# Nanobody substitutions at a surface of a fungal glutathione peroxidase

The nanobody (VHH) covered a patch of an Agaricomycetes glutathione peroxidase where a loop bearing a lysine and a tyrosine met helices carrying both hydrophobic and polar side chains. All structures and effects on binding were computed, not measured.

Target sequence: MTRADIKERVDKIIEENKVAVFSKSYCPYCMKAKKLLQNNYSDVQTTVLELDTENDGAQIQDYLQEKSGQRTVPNIFIGQKHIGGSSDLADLENEGKLKALMA

Starting binder: QVQLQESGGGLEQPGGSLRLSCATSGVISSFLAMGWYRQAPGKQRELVATFYPSGGTYYADFVEGRFTISRDNAKNTVYLQMNGLRPEDTAVYYCHAVTGTGYGGDEDHYWGQGTQVTVSS

The two are predicted to dock like this:
Amino acid sequence: MTRADIKERVDKIIEENKVAVFSKSYCPYCMKAKKLLQNNYSDVQTTVLELDTENDGAQIQDYLQEKSGQRTVPNIFIGQKHIGGSSDLADLENEGKLKALMA
Amino acid sequence: QVQLQESGGGLEQPGGSLRLSCATSGVISSFLAMGWYRQAPGKQRELVATFYPSGGTYYADFVEGRFTISRDNAKNTVYLQMNGLRPEDTAVYYCHAVTGTGYGGDEDHYWGQGTQVTVSS
């Protein structure tokens, strides 16, 4: 895929889903984030992209770093806003703020 | 470059037990992750359990405490102890290892040939 195709694909996933999680299938922090979302927000429209299974996964990570400042996974967007990683998601949930972002 | 060889699959009754083994040519402590996936006919491959360099483990929800992953670093071998087997556990079980530089970097995936586990209905 070209760089323009990468940008279009990533931006579309973030735009079209309440929650977008850019993930790697083996990553324990990714699994923790996905489990939190599944257990507490299973009714929210969520898309997970497993970058380690994508041919262009590294290019997607490069673009995510350009867009958000974060290359690491999990890389989480809610309502098109960059939330951060697993610890950031957990902090919002523990502070009682995550549910309002899902609205 | 990393070779993985599974053993220990077979036919069991519901409620029975099996222990799967995976011998590796690599050094287990250097892997980003090592563990087990399974694939039933007509379904996608799914994670069962994984080990991490920190000693941490992860189990899929469907395991429900029935399976235990363990390792013997001296033998370069990972095990999956499977208890309370159910017909829905019927699948080919694949050993899996990941090498690389971390979650913000690149990785390589290695898979064994698979071992069949069949639980009678």

Numbering is sequential along each chain, not by an antibody scheme. Initially, binder Leu32 and Ala33 in CDR1, Tyr52 in CDR2 and several CDR3 residues surrounded target Tyr26. Each step modified the baseline, meaning the best design so far.

Step 1. The CDR3 variant Tyr103→Ser with His109→Val ranked far below the baseline for predicted binding. Binder Tyr103 had lain against target Tyr26, Cys27, Pro28 and Tyr29, while His109 had touched target Tyr26 and hydrogen-bonded to target Asp52. Removing both rings probably cost contact surface, although the variant could not be placed reliably.

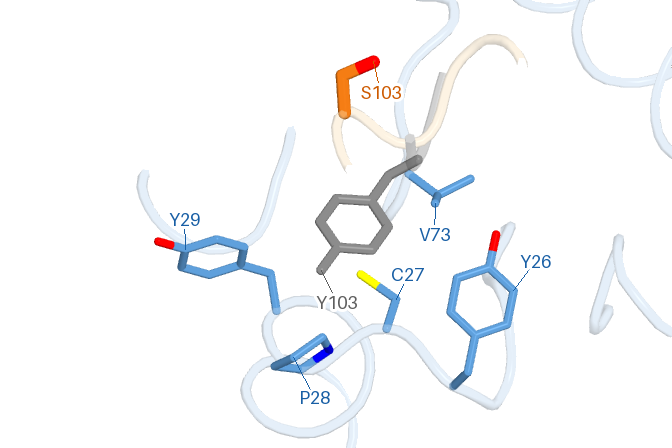
Tyr103→Ser near target Tyr26, Cys27, Pro28 and Tyr29, with the old side chain gray, the new one orange and target residues blue. Here and below, any dashes link polar atoms that lie close in one sampled model; the description keeps to bonds found in a majority of the models.

Step 2. Upon Tyr103→Lys and Gly104→Ser, the complex was predicted to form less readily. The binder backbone here had hydrogen-bonded to target Lys24, Gln61 and Arg71. An added lysine may have suited those positive neighbours poorly, but no dependable structure emerged to show it.

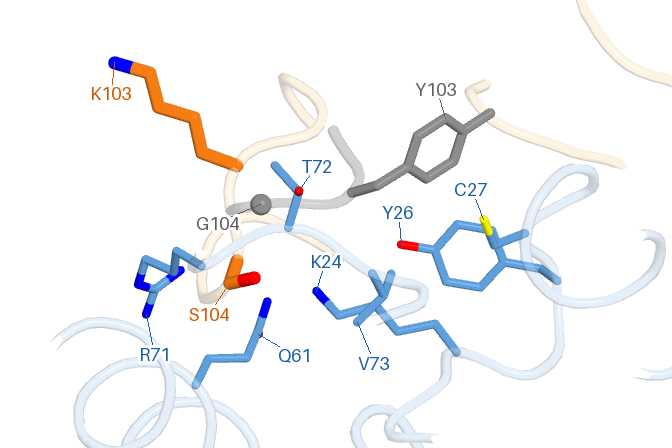
Tyr103→Lys and Gly104→Ser overlaid on the earlier pose, near target Lys24, Tyr26, Gln61 and Arg71.

Step 3. With Val98→Gln and Glu107→Trp in CDR3, the binder's modelled hold loosened greatly. Both original residues had touched target Tyr26, and Glu107 had also hydrogen-bonded to it and formed a salt bridge with target Lys24. Tryptophan could not supply that charge, a plausible cost, though the new binding geometry was uncertain.

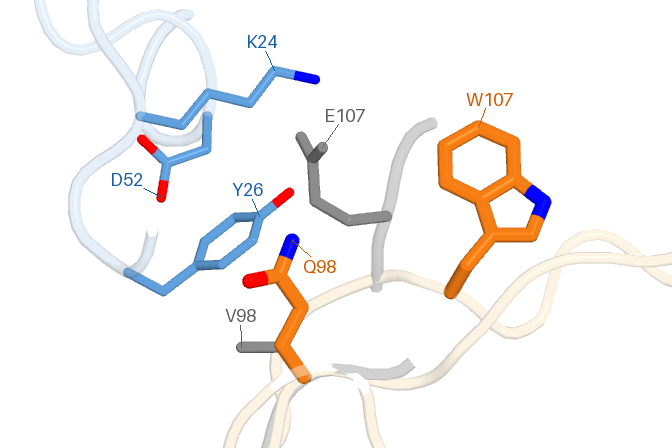
Val98→Gln and Glu107→Trp overlaid on the earlier pose, near target Lys24, Tyr26 and Asp52.

Step 4. The CDR3 variant Asp106→Phe with His109→Asn was predicted to associate more readily and became the baseline. Asp106 had only grazed target Ala58, whereas Phe106 rested against target Arg71, possibly through the attraction between a ring and a cation. Asn109 kept little of the histidine's contact, but binder framework Tyr37 now hydrogen-bonded to target Asp52 and met target Ser25 and Thr53. Binder Leu32, Leu47 and Asp61 lost their respective contacts with target Tyr26, Met31 and Lys35, suggesting that the whole binder had shifted.

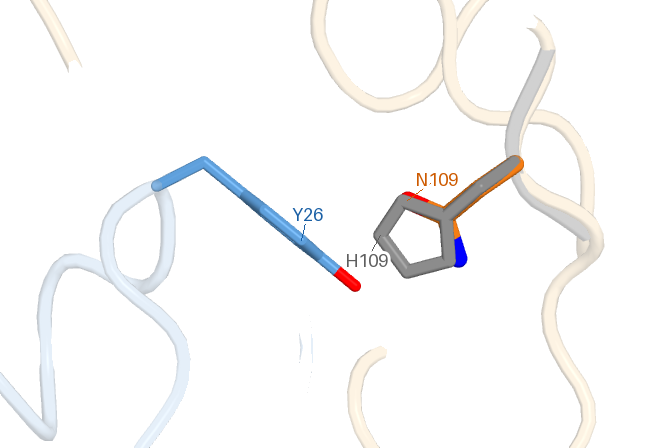
His109→Asn beside target Tyr26, with the old binder overlaid on the new pose.

Step 5. Taking on Gly105→Ser and Phe106→Glu brought a large predicted loss of binding. Binder position 105 kept its backbone hydrogen bond to target Arg71, but Glu106 scarcely reached that arginine. This suggested that ring packing was worth more here than an opposite charge, although the serine may also have contributed.

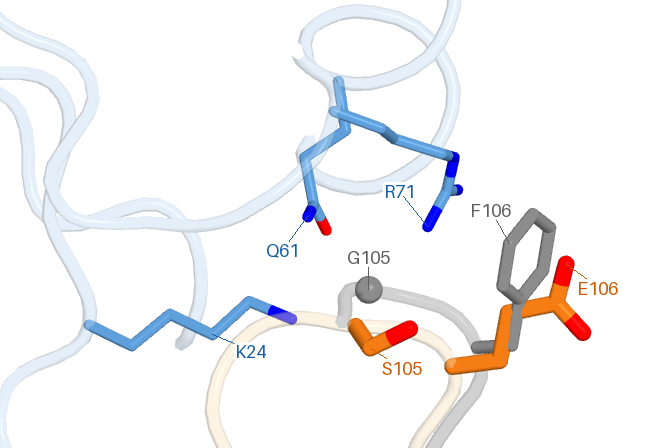
Gly105→Ser and Phe106→Glu near target Lys24, Gln61 and Arg71.

Step 6. The variant with Ala33→Leu in CDR1 and Tyr58→Leu in CDR2 ranked far lower for computed binding. Ala33 had sat against target Tyr26, and Tyr58 against target Met31. Crowding at the first site or loss of the ring at the second could have been responsible, but the model gave no trustworthy placement.

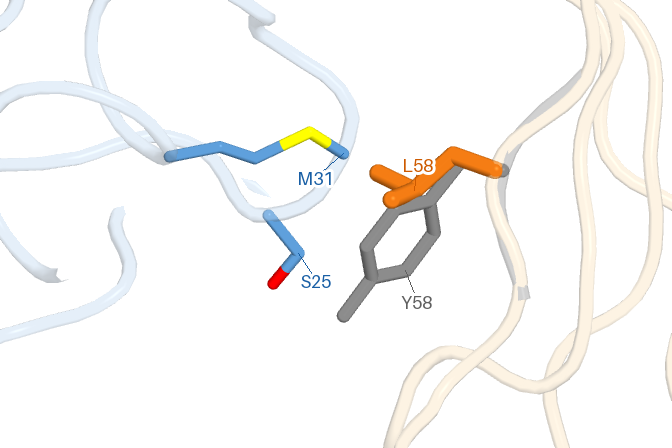
Tyr58→Leu overlaid on the earlier pose, near target Ser25 and Met31.

Step 7. Upon Thr99→Arg and Gly102→Ile in CDR3, the complex was expected to form more readily, and both substitutions were kept. Neither position touched the target consistently before or after, though the backbone of binder Gly105 gained a hydrogen bond to target Gln61. The benefit may have come indirectly, through loop shape.

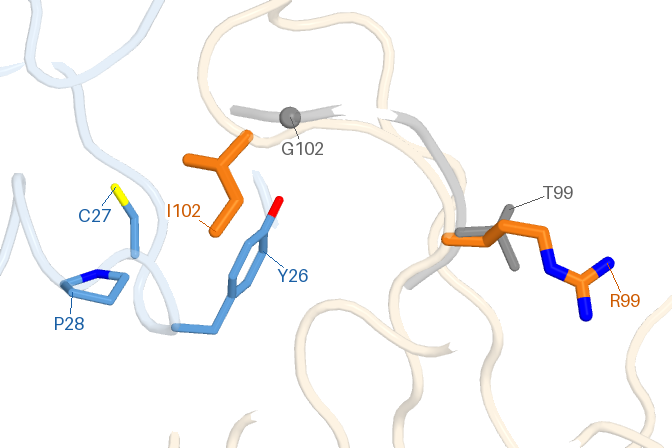
Thr99→Arg and Gly102→Ile, with target Tyr26, Cys27 and Pro28.

Step 8. With Ile102→Gly and Tyr103→Glu, the predicted hold was about the same, and the baseline stood. Position 102 still had no stable contact, and position 103 lost its packing against target Tyr29. Binder Tyr37 gained packing against target Asp52, while binder Glu107 lost its hydrogen bond to target Tyr26. The ring at 103 appeared dispensable in this setting.

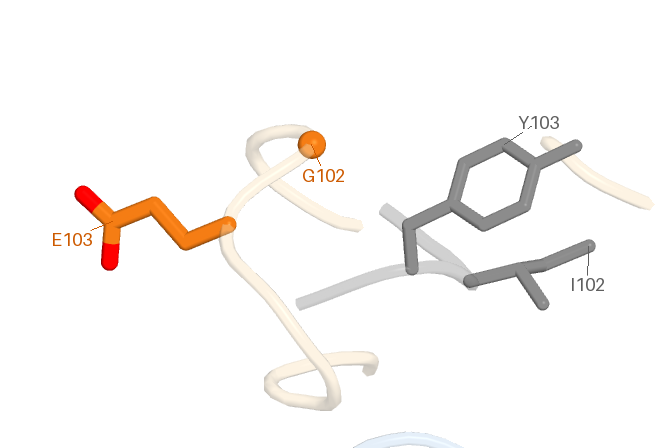
Ile102→Gly and Tyr103→Glu, with the old binder overlaid on the new pose.

Step 9. The CDR3 variant His96→Val with Ile102→Asn was computed to associate far less readily. His96 had leaned on target Tyr26, which valine failed to do, and position 102 remained without a lasting contact. Binder Ala33 also lost target Tyr26, and binder Tyr37 lost target Ser25 and Thr53, so the histidine may have helped seat the surrounding surface.

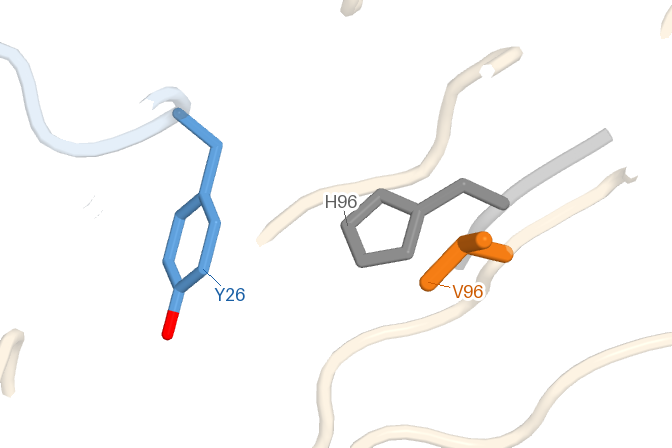
His96→Val beside target Tyr26.

Step 10. Introducing Tyr103→Gln and Phe106→Arg caused a large loss of predicted binding. Gln103 gave up the contact with target Tyr29. Arg106 formed a salt bridge with target Asp62 but lay against the like charge of target Arg71. Since step 8 had tolerated losing Tyr103, the exchange of a ring for a repelling charge at 106 seemed the likelier cause.

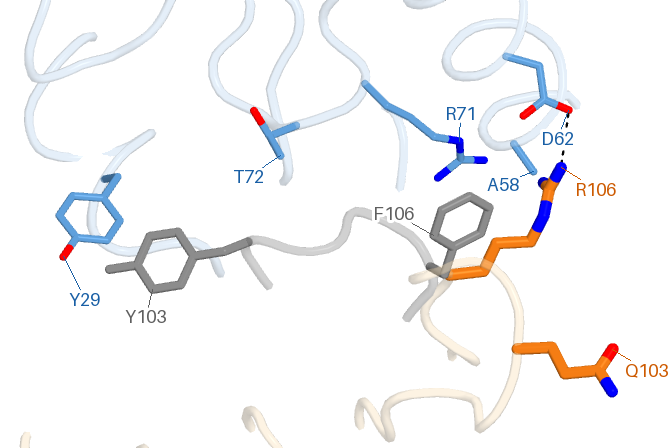
Tyr103→Gln and Phe106→Arg, with target Tyr29, Asp62 and Arg71.

Step 11. Gly104→Ser alone ranked higher than the baseline for predicted binding and was carried forward. Serine, like glycine, only brushed target Thr72, and binder Glu107 lost its hydrogen bond to target Tyr26, so the contacts did not explain the gain. The same substitution had been part of the unfavorable pair in step 2, but alongside Lys103 and in an earlier design.

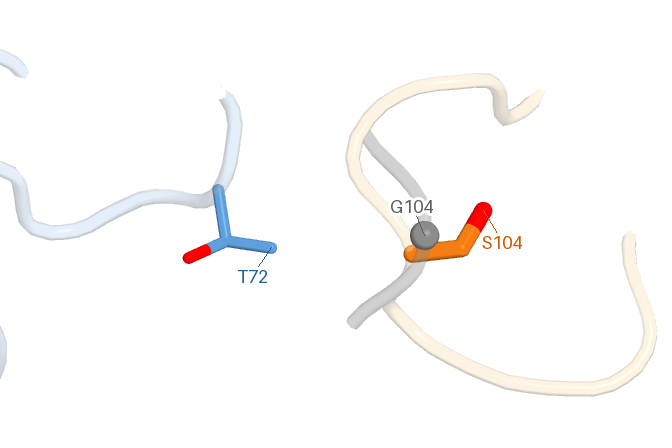
Gly104→Ser beside target Thr72.

Step 12. Upon Tyr58→Leu and Ser104→Thr, the modelled complex formed less readily. Leu58 still met target Met31 and also reached target Tyr26, Thr104 grazed target Arg71 and Thr72, and binder Tyr103 gained target Cys27. These added contacts left the decline unexplained, though both variants containing Leu58 had now fared worse.

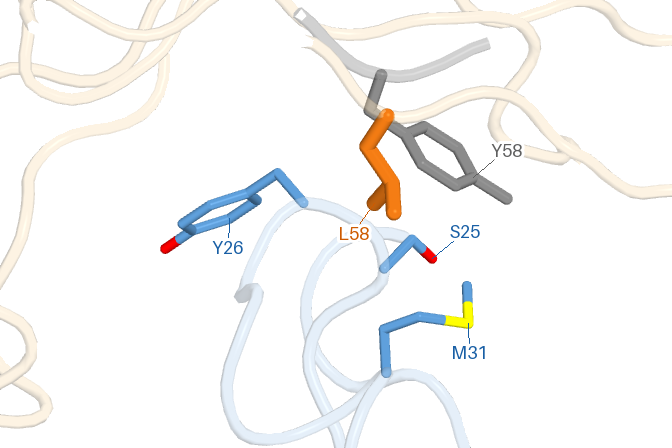
Tyr58→Leu near target Ser25, Tyr26 and Met31.

Step 13. With Tyr52→Phe and Glu107→Arg, the computed hold loosened sharply. Binder Tyr52 had rested on target Pro28 and hydrogen-bonded to the backbone of target Tyr26, presumably through the hydroxyl that phenylalanine lacks. Glu107 had only light contact with target Lys24 in this baseline, but arginine could have repelled that lysine. Without a reliable structure, neither explanation could be preferred.

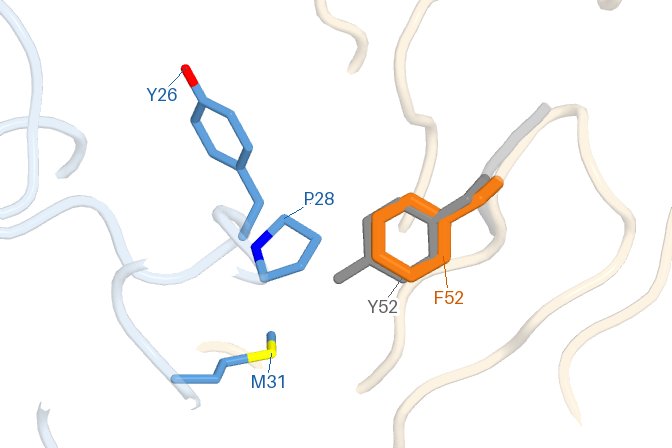
Tyr52→Phe overlaid on the earlier pose, near target Tyr26, Pro28 and Met31.

Step 14. The variant with Tyr52→Val and Gly105→Gln was predicted to associate far less readily. Val52 touched target Pro28 and Met31 but made no hydrogen bond to the target backbone. Gln105 kept the backbone bond to target Arg71 and reached target Thr72, while binder Tyr103 lost contacts it had in this baseline with target Tyr26 and Pro28. Both the missing hydroxyl and reduced flexibility at 105 were plausible causes.

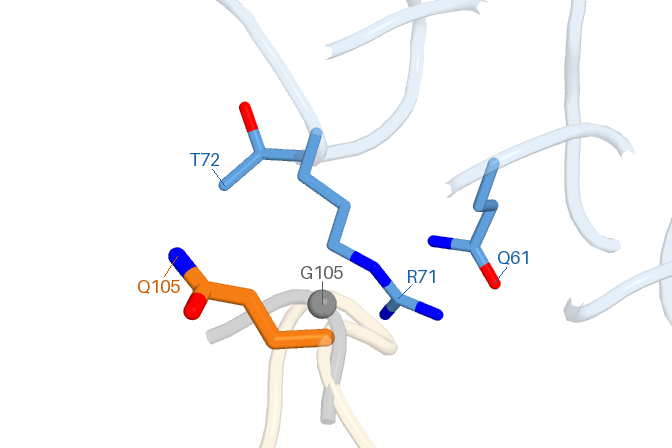
Gly105→Gln near target Gln61, Arg71 and Thr72.

Step 15. Adopting Leu32→Tyr in CDR1 and Asp108→Thr in CDR3 improved predicted binding and set a new baseline. Tyr32 packed against target Tyr26, which the leucine had stopped touching, while position 108 had no consistent contact in either form. Binder Ile102 now met target Tyr29, Tyr103 hydrogen-bonded to it, and Glu107 regained its bond to target Tyr26. Meanwhile binder Ala33 lost target Tyr26, and Tyr103 lost target Tyr26 and Pro28. The new aromatic contact probably helped, but it was not tested alone.

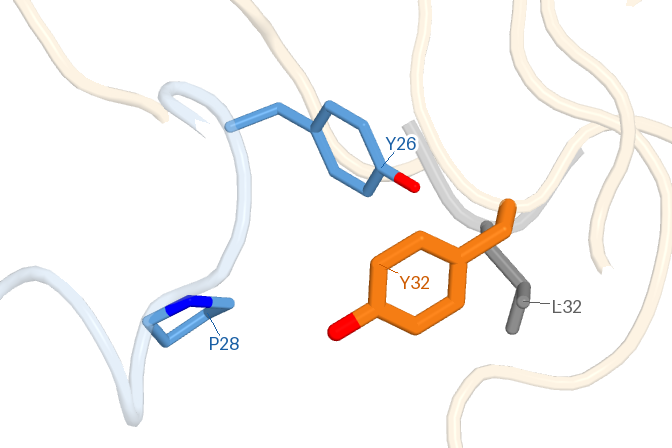
Leu32→Tyr near target Tyr26 and Pro28.

Step 16. Against that baseline, Tyr32→Ser with Glu107→Pro ranked far lower for modelled binding. Ser32 lost the contact with target Tyr26, and proline removed both the salt bridge to target Lys24 and the hydrogen bond to target Tyr26. The binder settled differently, with Pro107 against target Val48 and Glu50, suggesting that the lost contacts had helped orient it.

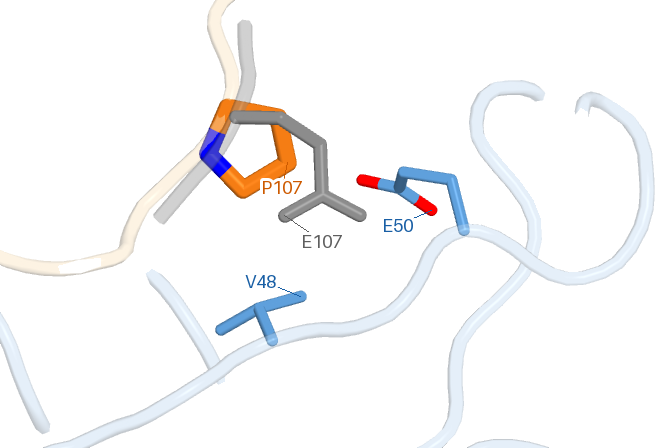
Glu107→Pro near target Val48 and Glu50, with the old binder overlaid on the new pose.

Step 17. Upon Phe106→Trp and Asn109→Lys, the complex was predicted to form far less readily. Phe106 had lain against target Arg71, and Asn109 had skimmed target Tyr26 and Asp52. Either larger side chain might have fitted poorly, but the variant's placement was too uncertain to tell.

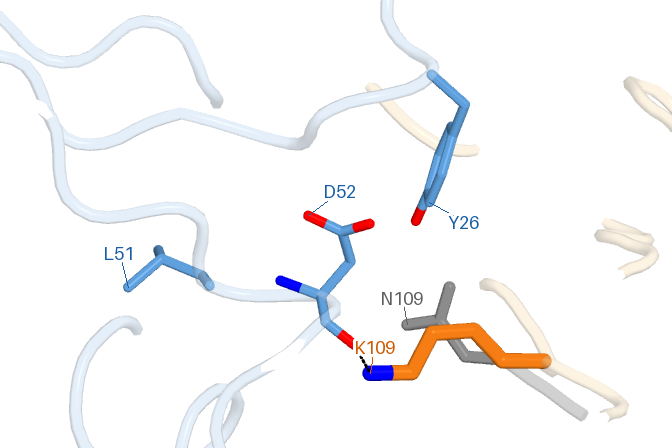
Asn109→Lys near target Tyr26, Leu51 and Asp52.

The best design was the baseline set in step 15, carrying Leu32→Tyr, Thr99→Arg, Gly102→Ile, Gly104→Ser, Asp106→Phe, Asp108→Thr and His109→Asn. It ranked far above the starting binder for predicted binding, and its interface was modelled with confidence.

Final binder: QVQLQESGGGLEQPGGSLRLSCATSGVISSFYAMGWYRQAPGKQRELVATFYPSGGTYYADFVEGRFTISRDNAKNTVYLQMNGLRPEDTAVYYCHAVRGTIYSGFETNYWGQGTQVTVSS

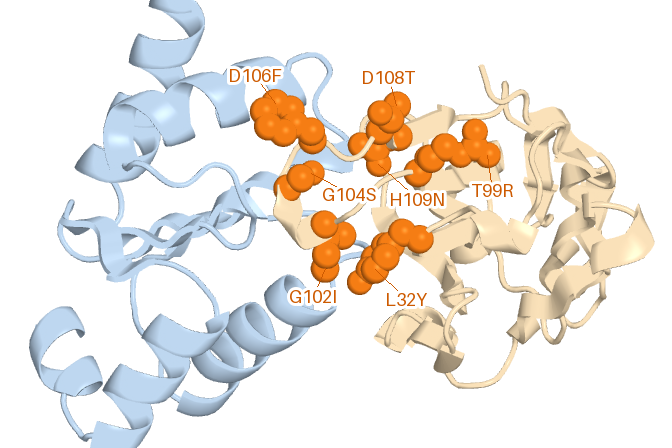
The final complex, with the target pale blue, the binder pale orange and side chains that differ from the start as orange spheres.

Overall, the predictions favored a binder that enclosed target Tyr26 with rings at Tyr32 and His96 and a small hydrophobic side chain at Val98. Around this centre they favored tyrosines: Tyr52 bonding to the target backbone beside Pro28, Tyr58 covering target Met31, and Tyr37, which was never varied, bonding to target Asp52. In CDR3 they favored an acidic Glu107 facing target Lys24, Phe106 against target Arg71, and Gly105 offering its backbone to target Gln61 and Arg71. Binder Ile102 and Tyr103 met target Tyr29, though an earlier baseline had tolerated replacing both. Ser104 was the only gain shown in isolation, so the other preferences were inferred from contacts and paired substitutions. With that caveat, the predictions disfavored charge or extra bulk at binder position 106, a side chain at 105, leucine at 58, and removal of the acid at 107, the hydroxyl at 52 or the ring at 96.